A nanobody against sporulation initiation phosphotransferase F

The site studied on sporulation initiation phosphotransferase F from Burkholderiaceae mixes oily side chains with charged and polar ones across helices, strands and loops. A binder has to cover the first kind without stranding the second away from water. All structures and outcomes here are computed predictions, with no laboratory measurement behind them.

The target, possibly one domain of the full protein, is: MTKRVLIADDDDDALSCLANLLTGLGHQVAQASSGVQALDVARQFAPEVVILDLGMSPMDGLSAARALRALPEGPAMLLVALTGWGQPQHHAMTQEAGFDIHLVKPVSIDQLGFILSMTQP

The starting nanobody is: QVQLVESGGGLVQPRGSLRLSCAASGFTHPIDVSSWYRQAPGKEREMVSTIRISRDRTNYSDSVKGRFTISRDNAKNTVYLHMNSLKPEDTAVYYCNAFDTVRLPWGQGTQVTVSS

In silico complex, binder last:
């Protein structure tokens, strides 16, 4: 069950690692190095799932999420915030920006498999 | 400390109805997603339904669309699966899970058997 997954992180090593993991799970992966690039890629790639790492640029990630939700396909996208934030009060901030899921690093294969299995066109 | 307890399974006739419950306790983070899965003998566990809590958005597998409804009661911290028009192929152990940003715990499962 292949999904179109867009991942965004300005850490090249983290981006490559997550891309390899998702490709190993059988998914089609597009990569972006910033929130701005993520929005550009999303318009062409039409992702079903978008994972935005907020650890290095949370304002860029929050703004990207709002912009993604504004796309015609945006309401159906699964938006995932990947961050080092573990406190419940930070969860509200990502929810208000339009994220569905809040993942605290480190992320396991089981968590990714679950998240990707719940998406429907 | 984190627990999910399913209930409401049983034996039912074809075209009958059941309501499954999944009661959650001990969660210290908000739950992002709750789901129902099922596993028939000799088959892999498959998704039945999900609910994205913050947006109240539901998804269903094609095999249950129009027959099953997932819902939640925040006051009781409980998620339901309303199953209507049951068929023998719906016979399985039904599991719930919840994702709270950190963990993905599963319940113990509840047996649903639809007689032929």
């Amino acid at each position: 069950m292949t999904k179109r997954v867009l991942i965004a992180d300005d850490d090249d090593d983290a981006l490559s690692c997550l891309a390899n993991l998702l490709t190993g799970l059988g998914h089609q992966v597009a990569q972006a190095s910033s929130g701005v690039q993520a929005l550009d890629v999303a318009r062409q790639f039409a992702p079903e799932v978008v994972i935005l790492d907020l650890g290095m640029s949370p304002m860029d990630g929050l703004s990207a999420a709002r912009a993604l939700r504004a796309l015609p396909e945006g309401p159906a996208m699964l938006l995932v915030a990947l961050t080092g934030w573990g406190q419940p009060q930070h969860h509200a901030m990502t929810q208000e920006a339009g994220f569905d899921i809040h993942l605290v690093k480190p992320v396991s294969i089981d968590q990714l498999g679950f998240i990707l299995s719940m998406t429907q066109p | 400390q984190v627990q999910l307890v399913e209930s409401g399974g049983g034996l039912v006739q074809p075209r009958g109805s059941l309501r499954l419950s999944c009661a959650a306790s001990g969660f210290t983070h908000p739950i992002d997603v709750s789901s129902w899965y099922r596993q028939a003998p000799g088959k892999e566990r498959e998704m039945v339904s999900t609910i994205r809590i913050s947006r109240d958005r539901t998804n269903y597998s094609d095999s249950v669309k129009g027959r099953f409804t997932i819902s939640r009661d925040n006051a009781k911290n409980t998620v339901y699966l309303h199953m209507n028009s049951l068929k023998p192929e719906d016979t399985a152990v039904y599991y719930c899970n919840a994702f709270d940003t950190v963990r993905l715990p599963w319940g113990q499962g509840t047996q649903v058997t639809v007689s032929s």

Numbering is sequential along each chain and follows no antibody scheme. Each mutant is made from and compared with the working design, the best so far, which is initially the starting nanobody.

The first mutant changes binder Ser35 to Asp in CDR1, where the serine rests against target Phe114. The swap renders the binder less sticky in the prediction and is dropped. No reliable pose emerges, plausibly because a carboxylate gives up water beside an aromatic ring and gains no partner.

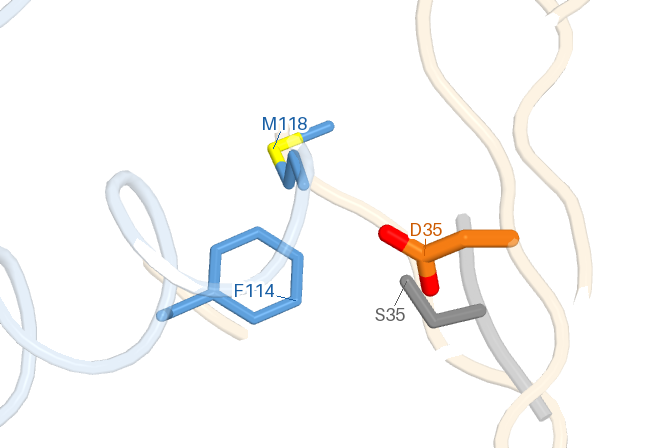
Ser35 to Asp near target Phe114 and Met118, with the old side chain gray, the new one orange and target residues blue. Each close-up shows one of several predicted models, with close polar atoms joined by dashes; the description keeps to bonds found in a majority of the models.

In CDR3, binder Phe99 lies against target Ile101, Leu103, Gln111 and Phe114, and the next swap is Phe99 to Ile. With isoleucine in place, predicted binding falls, so phenylalanine stays. The mutant's placement is uncertain. Isoleucine is hydrophobic too, but its branch next to the backbone may suit this patch poorly.

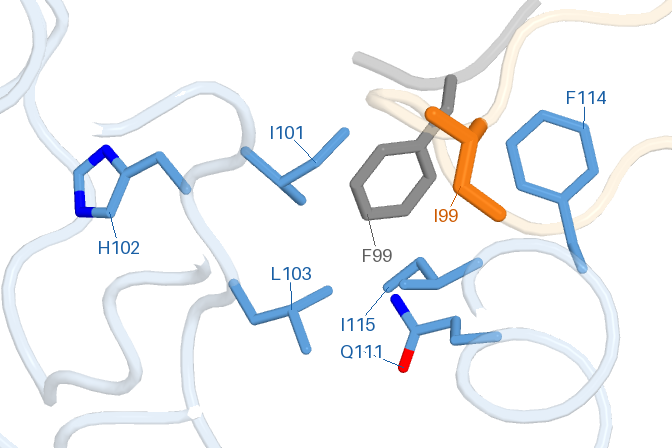
Phe99 to Ile, overlaid on the earlier pose, with target Ile101, Leu103, Gln111 and Phe114.

The next mutant combines Arg52 to Trp in CDR2 with Arg103 to Gly in CDR3. Arg52 touches target Leu78 and forms a salt bridge with target Asp100, while Arg103 has no steady partner. The pair seems to help predicted binding and enters the working design. Trp52 lies against target Leu78, Asp100, Ile101, Met118 and Pro121, and Gly103 grazes target Gln111. Wider nonpolar contact may outweigh the lost salt bridge and the contacts that binder Tyr37, Thr50 and Asn59 give up, but neither swap can be credited alone.

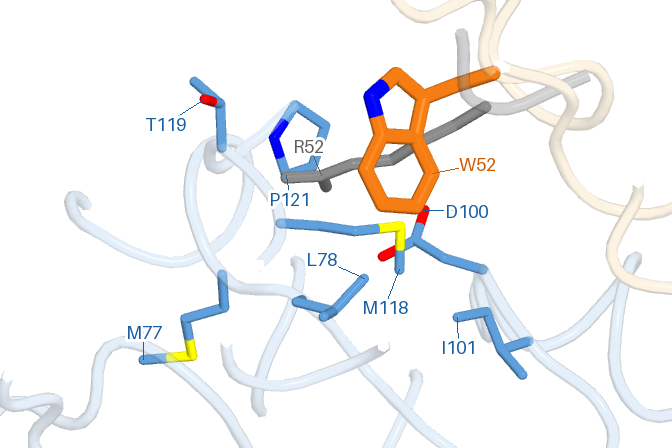
Arg52 to Trp among target Leu78, Asp100, Ile101, Met118 and Pro121.

Thr101 to Glu alters a CDR3 residue that touches target His91 and His102 and pairs, backbone to backbone, with target Val104. The swap leaves the binder less sticky by prediction and is set aside. Glu101 keeps the pairing and adds hydrogen bonds to target His91 and Gln111, but binder Asp32 stops packing on His91 and binder Arg55 loses its bond to target Pro75. The new bonds may come at the expense of an existing fit.

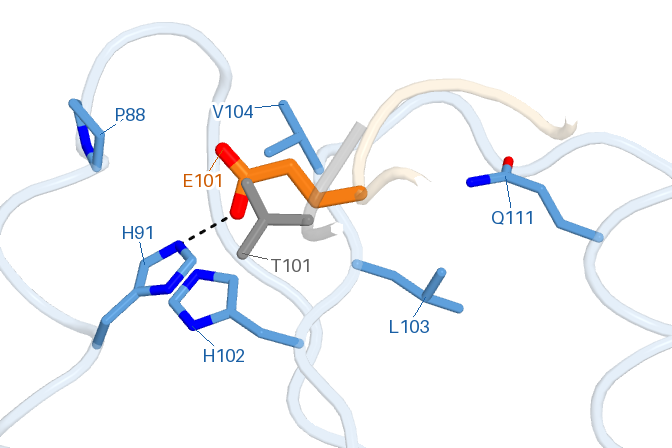
Thr101 to Glu beside target His91, His102, Val104 and Gln111.

Binder His29 in CDR1 only brushes target Gly86, and the next swap is His29 to Phe. With this ring in place, predicted binding falls sharply, and histidine is retained. No dependable pose results. So light a contact does not explain the loss, though histidine's polarity may matter to the loop itself.

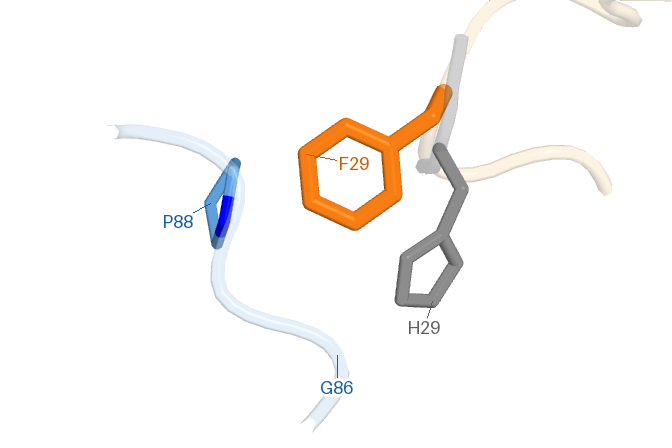
His29 to Phe near target Gly86 and Pro88.

Arg55 to Ala shortens a CDR2 side chain that forms a salt bridge with target Asp100, bonds to the backbone of target Pro75 and touches target Pro121, while lying near the like charge of target Arg69. This seems to hurt predicted binding and is not kept. The mutant has no trustworthy pose, so it cannot show whether charge, bulk or loop shape is responsible.

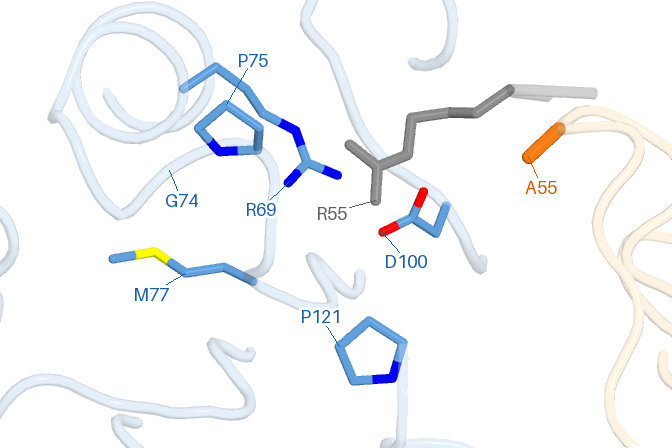
Arg55 to Ala with target Arg69, Pro75, Asp100 and Pro121.

Gly103 to Leu adds a side chain where the binder's CDR3 just skims target Gln111. The swap makes the binder far less sticky in the model, and glycine stays. The complex cannot be placed with confidence. Since the starting design accommodates arginine here, size alone is an unlikely cause, and the present loop may favor glycine's backbone freedom.

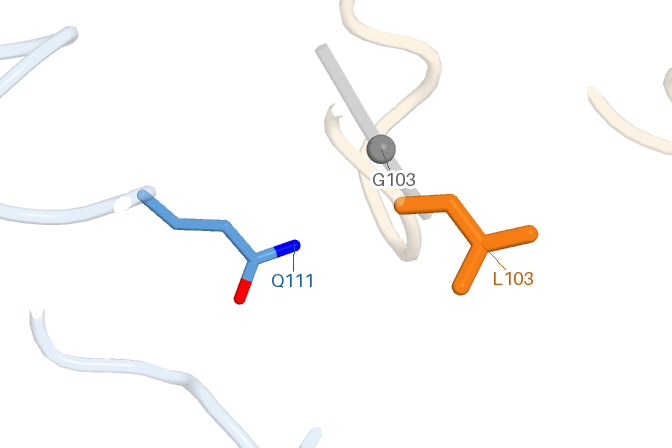
Gly103 to Leu beside target Gln111.

Phe99 to Leu returns to the binder ring that now contacts target Ile101, Leu103, Gln111, Phe114, Ile115 and Met118. With leucine in place, predicted binding rises, and the mutant becomes the working design. Leu99 keeps all these partners except Met118. Binder Val33 and Ser35 settle against target Phe114, and binder His29 takes over from Pro30 and Asp32 at target His91. Leucine is smaller than phenylalanine and branches farther out than isoleucine, so it may fill the patch while letting its neighbors close in.

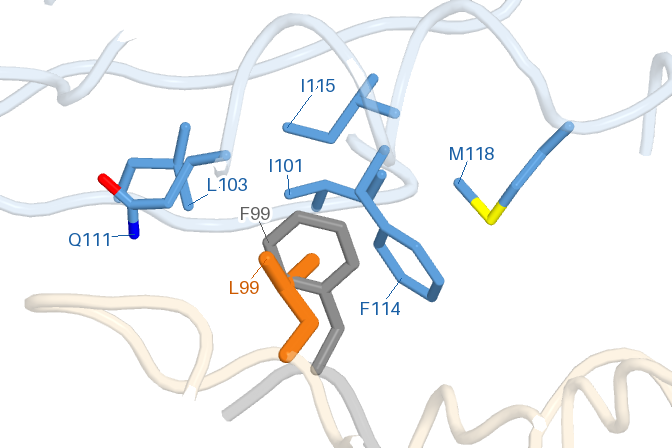
Phe99 to Leu among target Ile101, Leu103, Gln111, Phe114, Ile115 and Met118.

Leu99 to Asn puts an amide of similar size where the binder meets target Ile101, Leu103, Gln111, Phe114 and Ile115. It appears to hurt predicted binding badly and is discarded. The binder adopts a different pose, with Asn99 hydrogen bonding to the backbone of target His102 and no longer packing on the patch. Size is apparently not enough without a nonpolar surface.

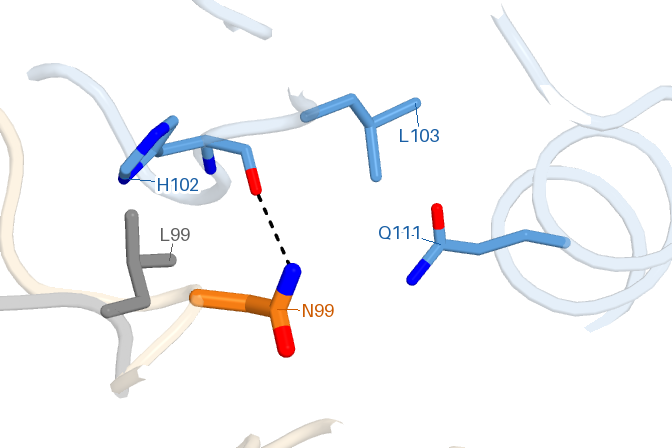
Leu99 to Asn in superimposed models, with target His102, Leu103 and Gln111.

The next mutant pairs Leu99 to Arg, on the same patch, with Gly103 to Glu, where the binder's backbone now bonds to target Gln111. Together they render the binder much less sticky in the prediction, and neither is kept. No credible pose is found. A charge among oily side chains and the loss of glycine are both plausible causes, and this mutant cannot separate them.

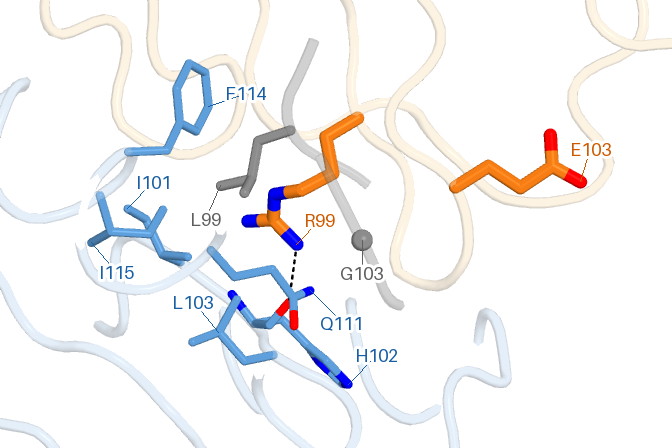
Leu99 to Arg and Gly103 to Glu near target Ile101, Leu103, Gln111, Phe114 and Ile115.

Binder Leu104 in CDR3 leans on target Asp110 and Phe114, and the next swap is Leu104 to Ile. With the isomer in place, predicted binding falls, so leucine remains. Ile104 keeps both partners and adds target Gln111, while binder Thr50 reaches target Met118. However, binder Ser35 and Asn97 leave Phe114, and Gly103 loses its backbone bond. The shifted branch probably disturbs the packing around that ring.

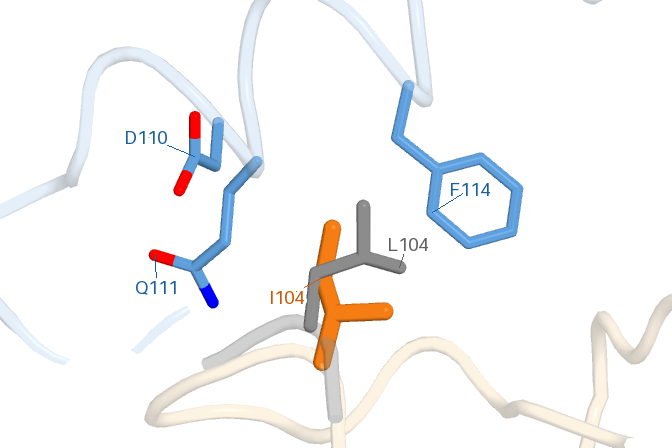
Leu104 to Ile against target Asp110, Gln111 and Phe114.

Asp100 to Glu lengthens a binder CDR3 residue whose only contact is a backbone hydrogen bond to target Gln111. The swap seems neutral for predicted binding and is not carried forward. Glu100 makes the same bond, as might be expected when the charge is conserved and the side chain has no target partner.

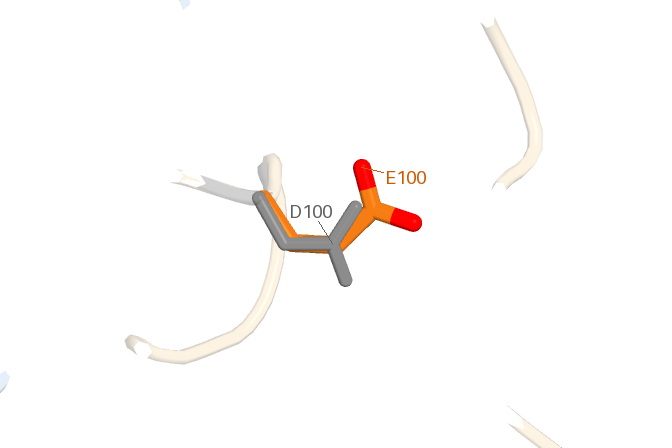
Asp100 to Glu in the binder, with no target residue close enough to be drawn.

Leu104 to Tyr replaces the binder's aliphatic contact with target Asp110 and Phe114 by a phenol ring. This leaves the binder far less sticky by prediction, and the working design is unchanged. No well-defined pose remains, perhaps because a long, flat ring cannot occupy the space as leucine does.

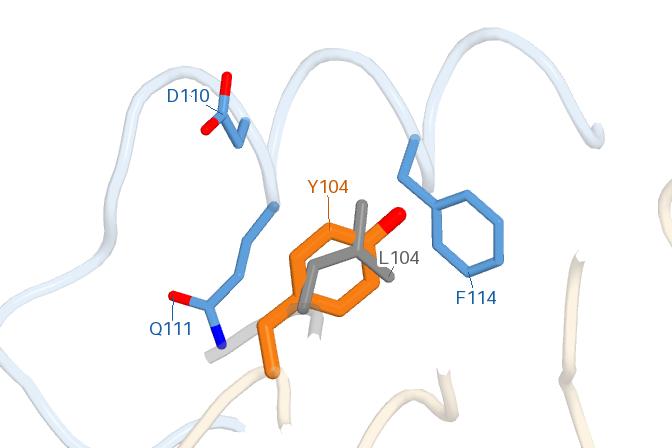
Leu104 to Tyr near target Asp110, Gln111 and Phe114.

Asn97 to Val changes another binder residue touching target Phe114, at the start of CDR3. With valine in place, predicted binding stays about level, and asparagine is retained. Val97 still touches the ring, while binder His29 moves from target His91 to Gly86 and binder Pro30 regains His91. The amide seems dispensable here, yet a more oily contact brings no clear benefit.

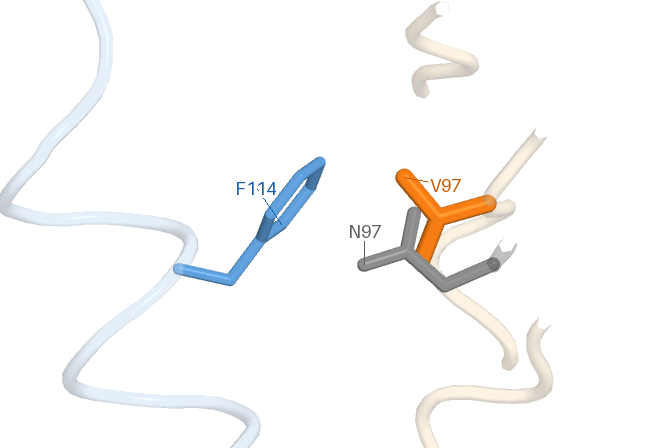
Asn97 to Val against target Phe114.

Arg55 to Leu removes the binder's salt bridge to target Asp100 along with the like charge near target Arg69. The swap appears neutral for predicted binding, and arginine stays. Leu55 has no steady target contact, though binder Thr50 gains one with target Met118. Attraction and repulsion may roughly cancel at this position. The earlier loss with alanine is therefore hard to blame on charge, and may reflect a need for bulk within CDR2.

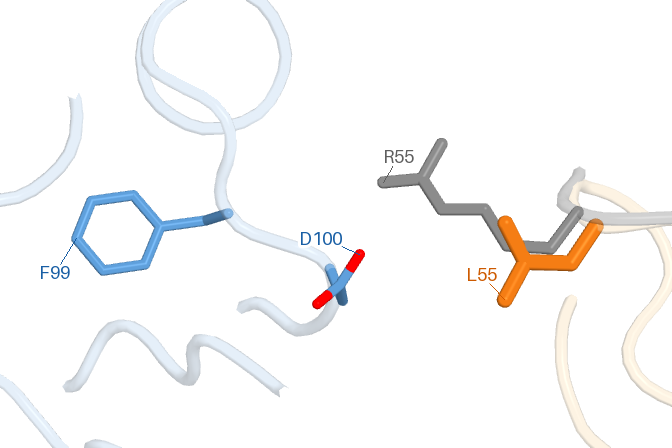
Arg55 to Leu near target Phe99 and Asp100.

Leu104 to Pro ties the binder side chain that meets target Asp110 and Phe114 back onto its own backbone. The swap renders the binder much less sticky in the model and is dropped. The pose is unreliable. Proline has less reach than leucine and constrains the chain, and either could unsettle CDR3.

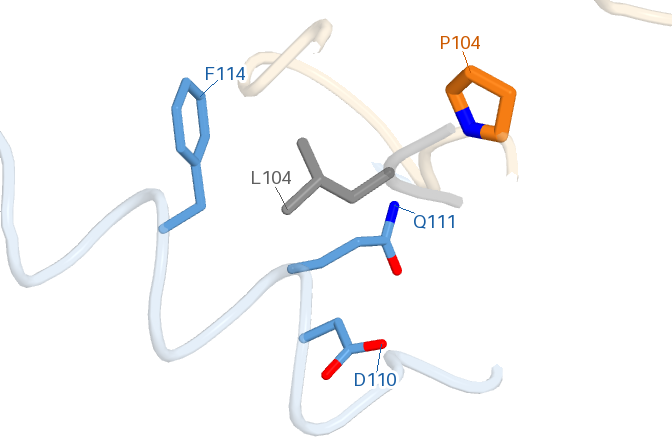
Leu104 to Pro, overlaid on the earlier pose, with target Asp110, Gln111 and Phe114.

Leu104 to Phe brings a ring without a hydroxyl to the same contact with target Asp110 and Phe114. With it in place, predicted binding falls steeply, and leucine again remains. Phe104 touches both residues, but binder Asn97 loses Phe114. That small change hardly explains so large a drop, although the series as a whole suggests a preference for leucine's particular shape.

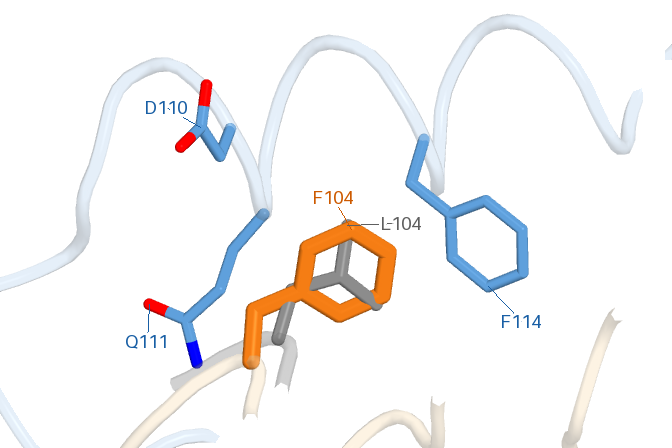
Leu104 to Phe against target Asp110, Gln111 and Phe114.

In CDR2, Trp52 to Ile trims a binder side chain spread over target Leu78, Asp100, Ile101 and Met118. This seems to help predicted binding greatly, and the mutant becomes the working design. Ile52 touches only target Asp100 and Met118. Binder Pro30 and Asp32 replace His29 at target His91, with Asp32 regaining its hydrogen bond, while binder Asp100 and Gly103 lose their backbone bonds to target Gln111. A compact nonpolar residue may let CDR1 seat better, repaying the contacts given up.

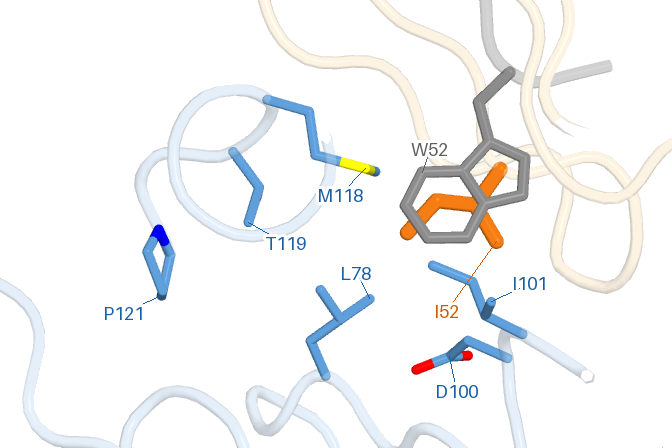
Trp52 to Ile among target Leu78, Asp100, Ile101 and Met118.

The next mutant combines Asp32 to Leu with Leu104 to Gln. Binder Asp32 touches target His91 and Ile101 and hydrogen bonds to His91 and the backbone of target His102, while Leu104 rests on target Phe114. The pair makes the binder far less sticky in the prediction and is not adopted. Leu32 touches Ile101 and His102 but cannot make those bonds. Gln104 still meets Phe114, but binder Ser35 and Asn97 do not, and binder Thr50 loses its bond to target Met118. Either the lost polar anchor or the looser packing could be responsible.

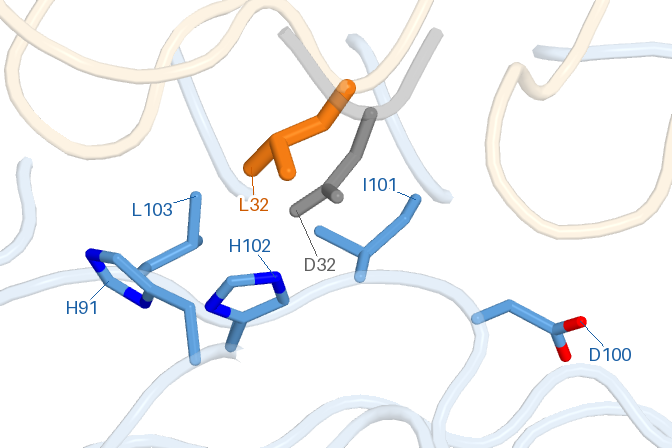
Asp32 to Leu beside target His91, Ile101 and His102.

The best design overall carries Arg52 to Ile, Phe99 to Leu and Arg103 to Gly. It has a confidently modelled interface and is predicted to bind far better than the starting nanobody.

Its sequence is: QVQLVESGGGLVQPRGSLRLSCAASGFTHPIDVSSWYRQAPGKEREMVSTIIISRDRTNYSDSVKGRFTISRDNAKNTVYLHMNSLKPEDTAVYYCNALDTVGLPWGQGTQVTVSS

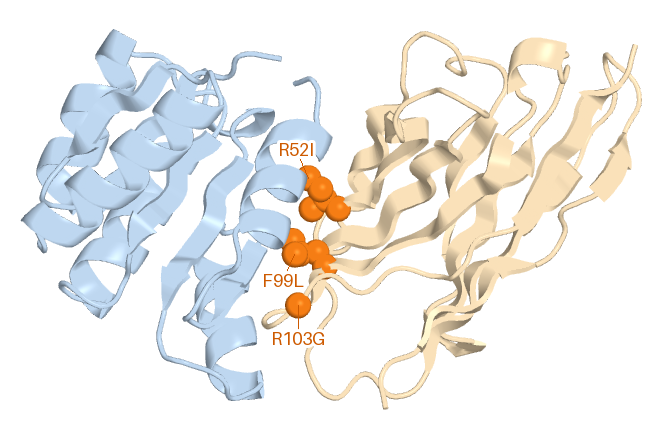
The final complex, with the target pale blue, the binder pale orange and the side chains that differ from the start as orange spheres.

The predictions favor a closely fitted cover for the target's nonpolar patch of Ile101, Leu103, Phe114, Ile115 and Met118. Leucine is preferred at binder positions 99 and 104, with Val33, Ser35, Tyr37 and Asn97 completing the surround of target Phe114. Compact isoleucine is favored over tryptophan at binder position 52, and glycine over leucine at 103. Along the polar edge, the favored design keeps binder Asp32 bonded to target His91 and His102, and binder Thr101 paired with the backbone of target Val104. Binder positions 55, 97 and 100 tolerate leucine, valine and glutamate respectively.

The predictions disfavor acidic residues at binder positions 35 and 101, a polar residue at 99, isoleucine at 99 or 104, and aromatics or proline at 104, as well as phenylalanine at 29 and alanine at 55. On this target, a side chain that lets its neighbors stay seated appears to be worth more than one that adds contacts of its own.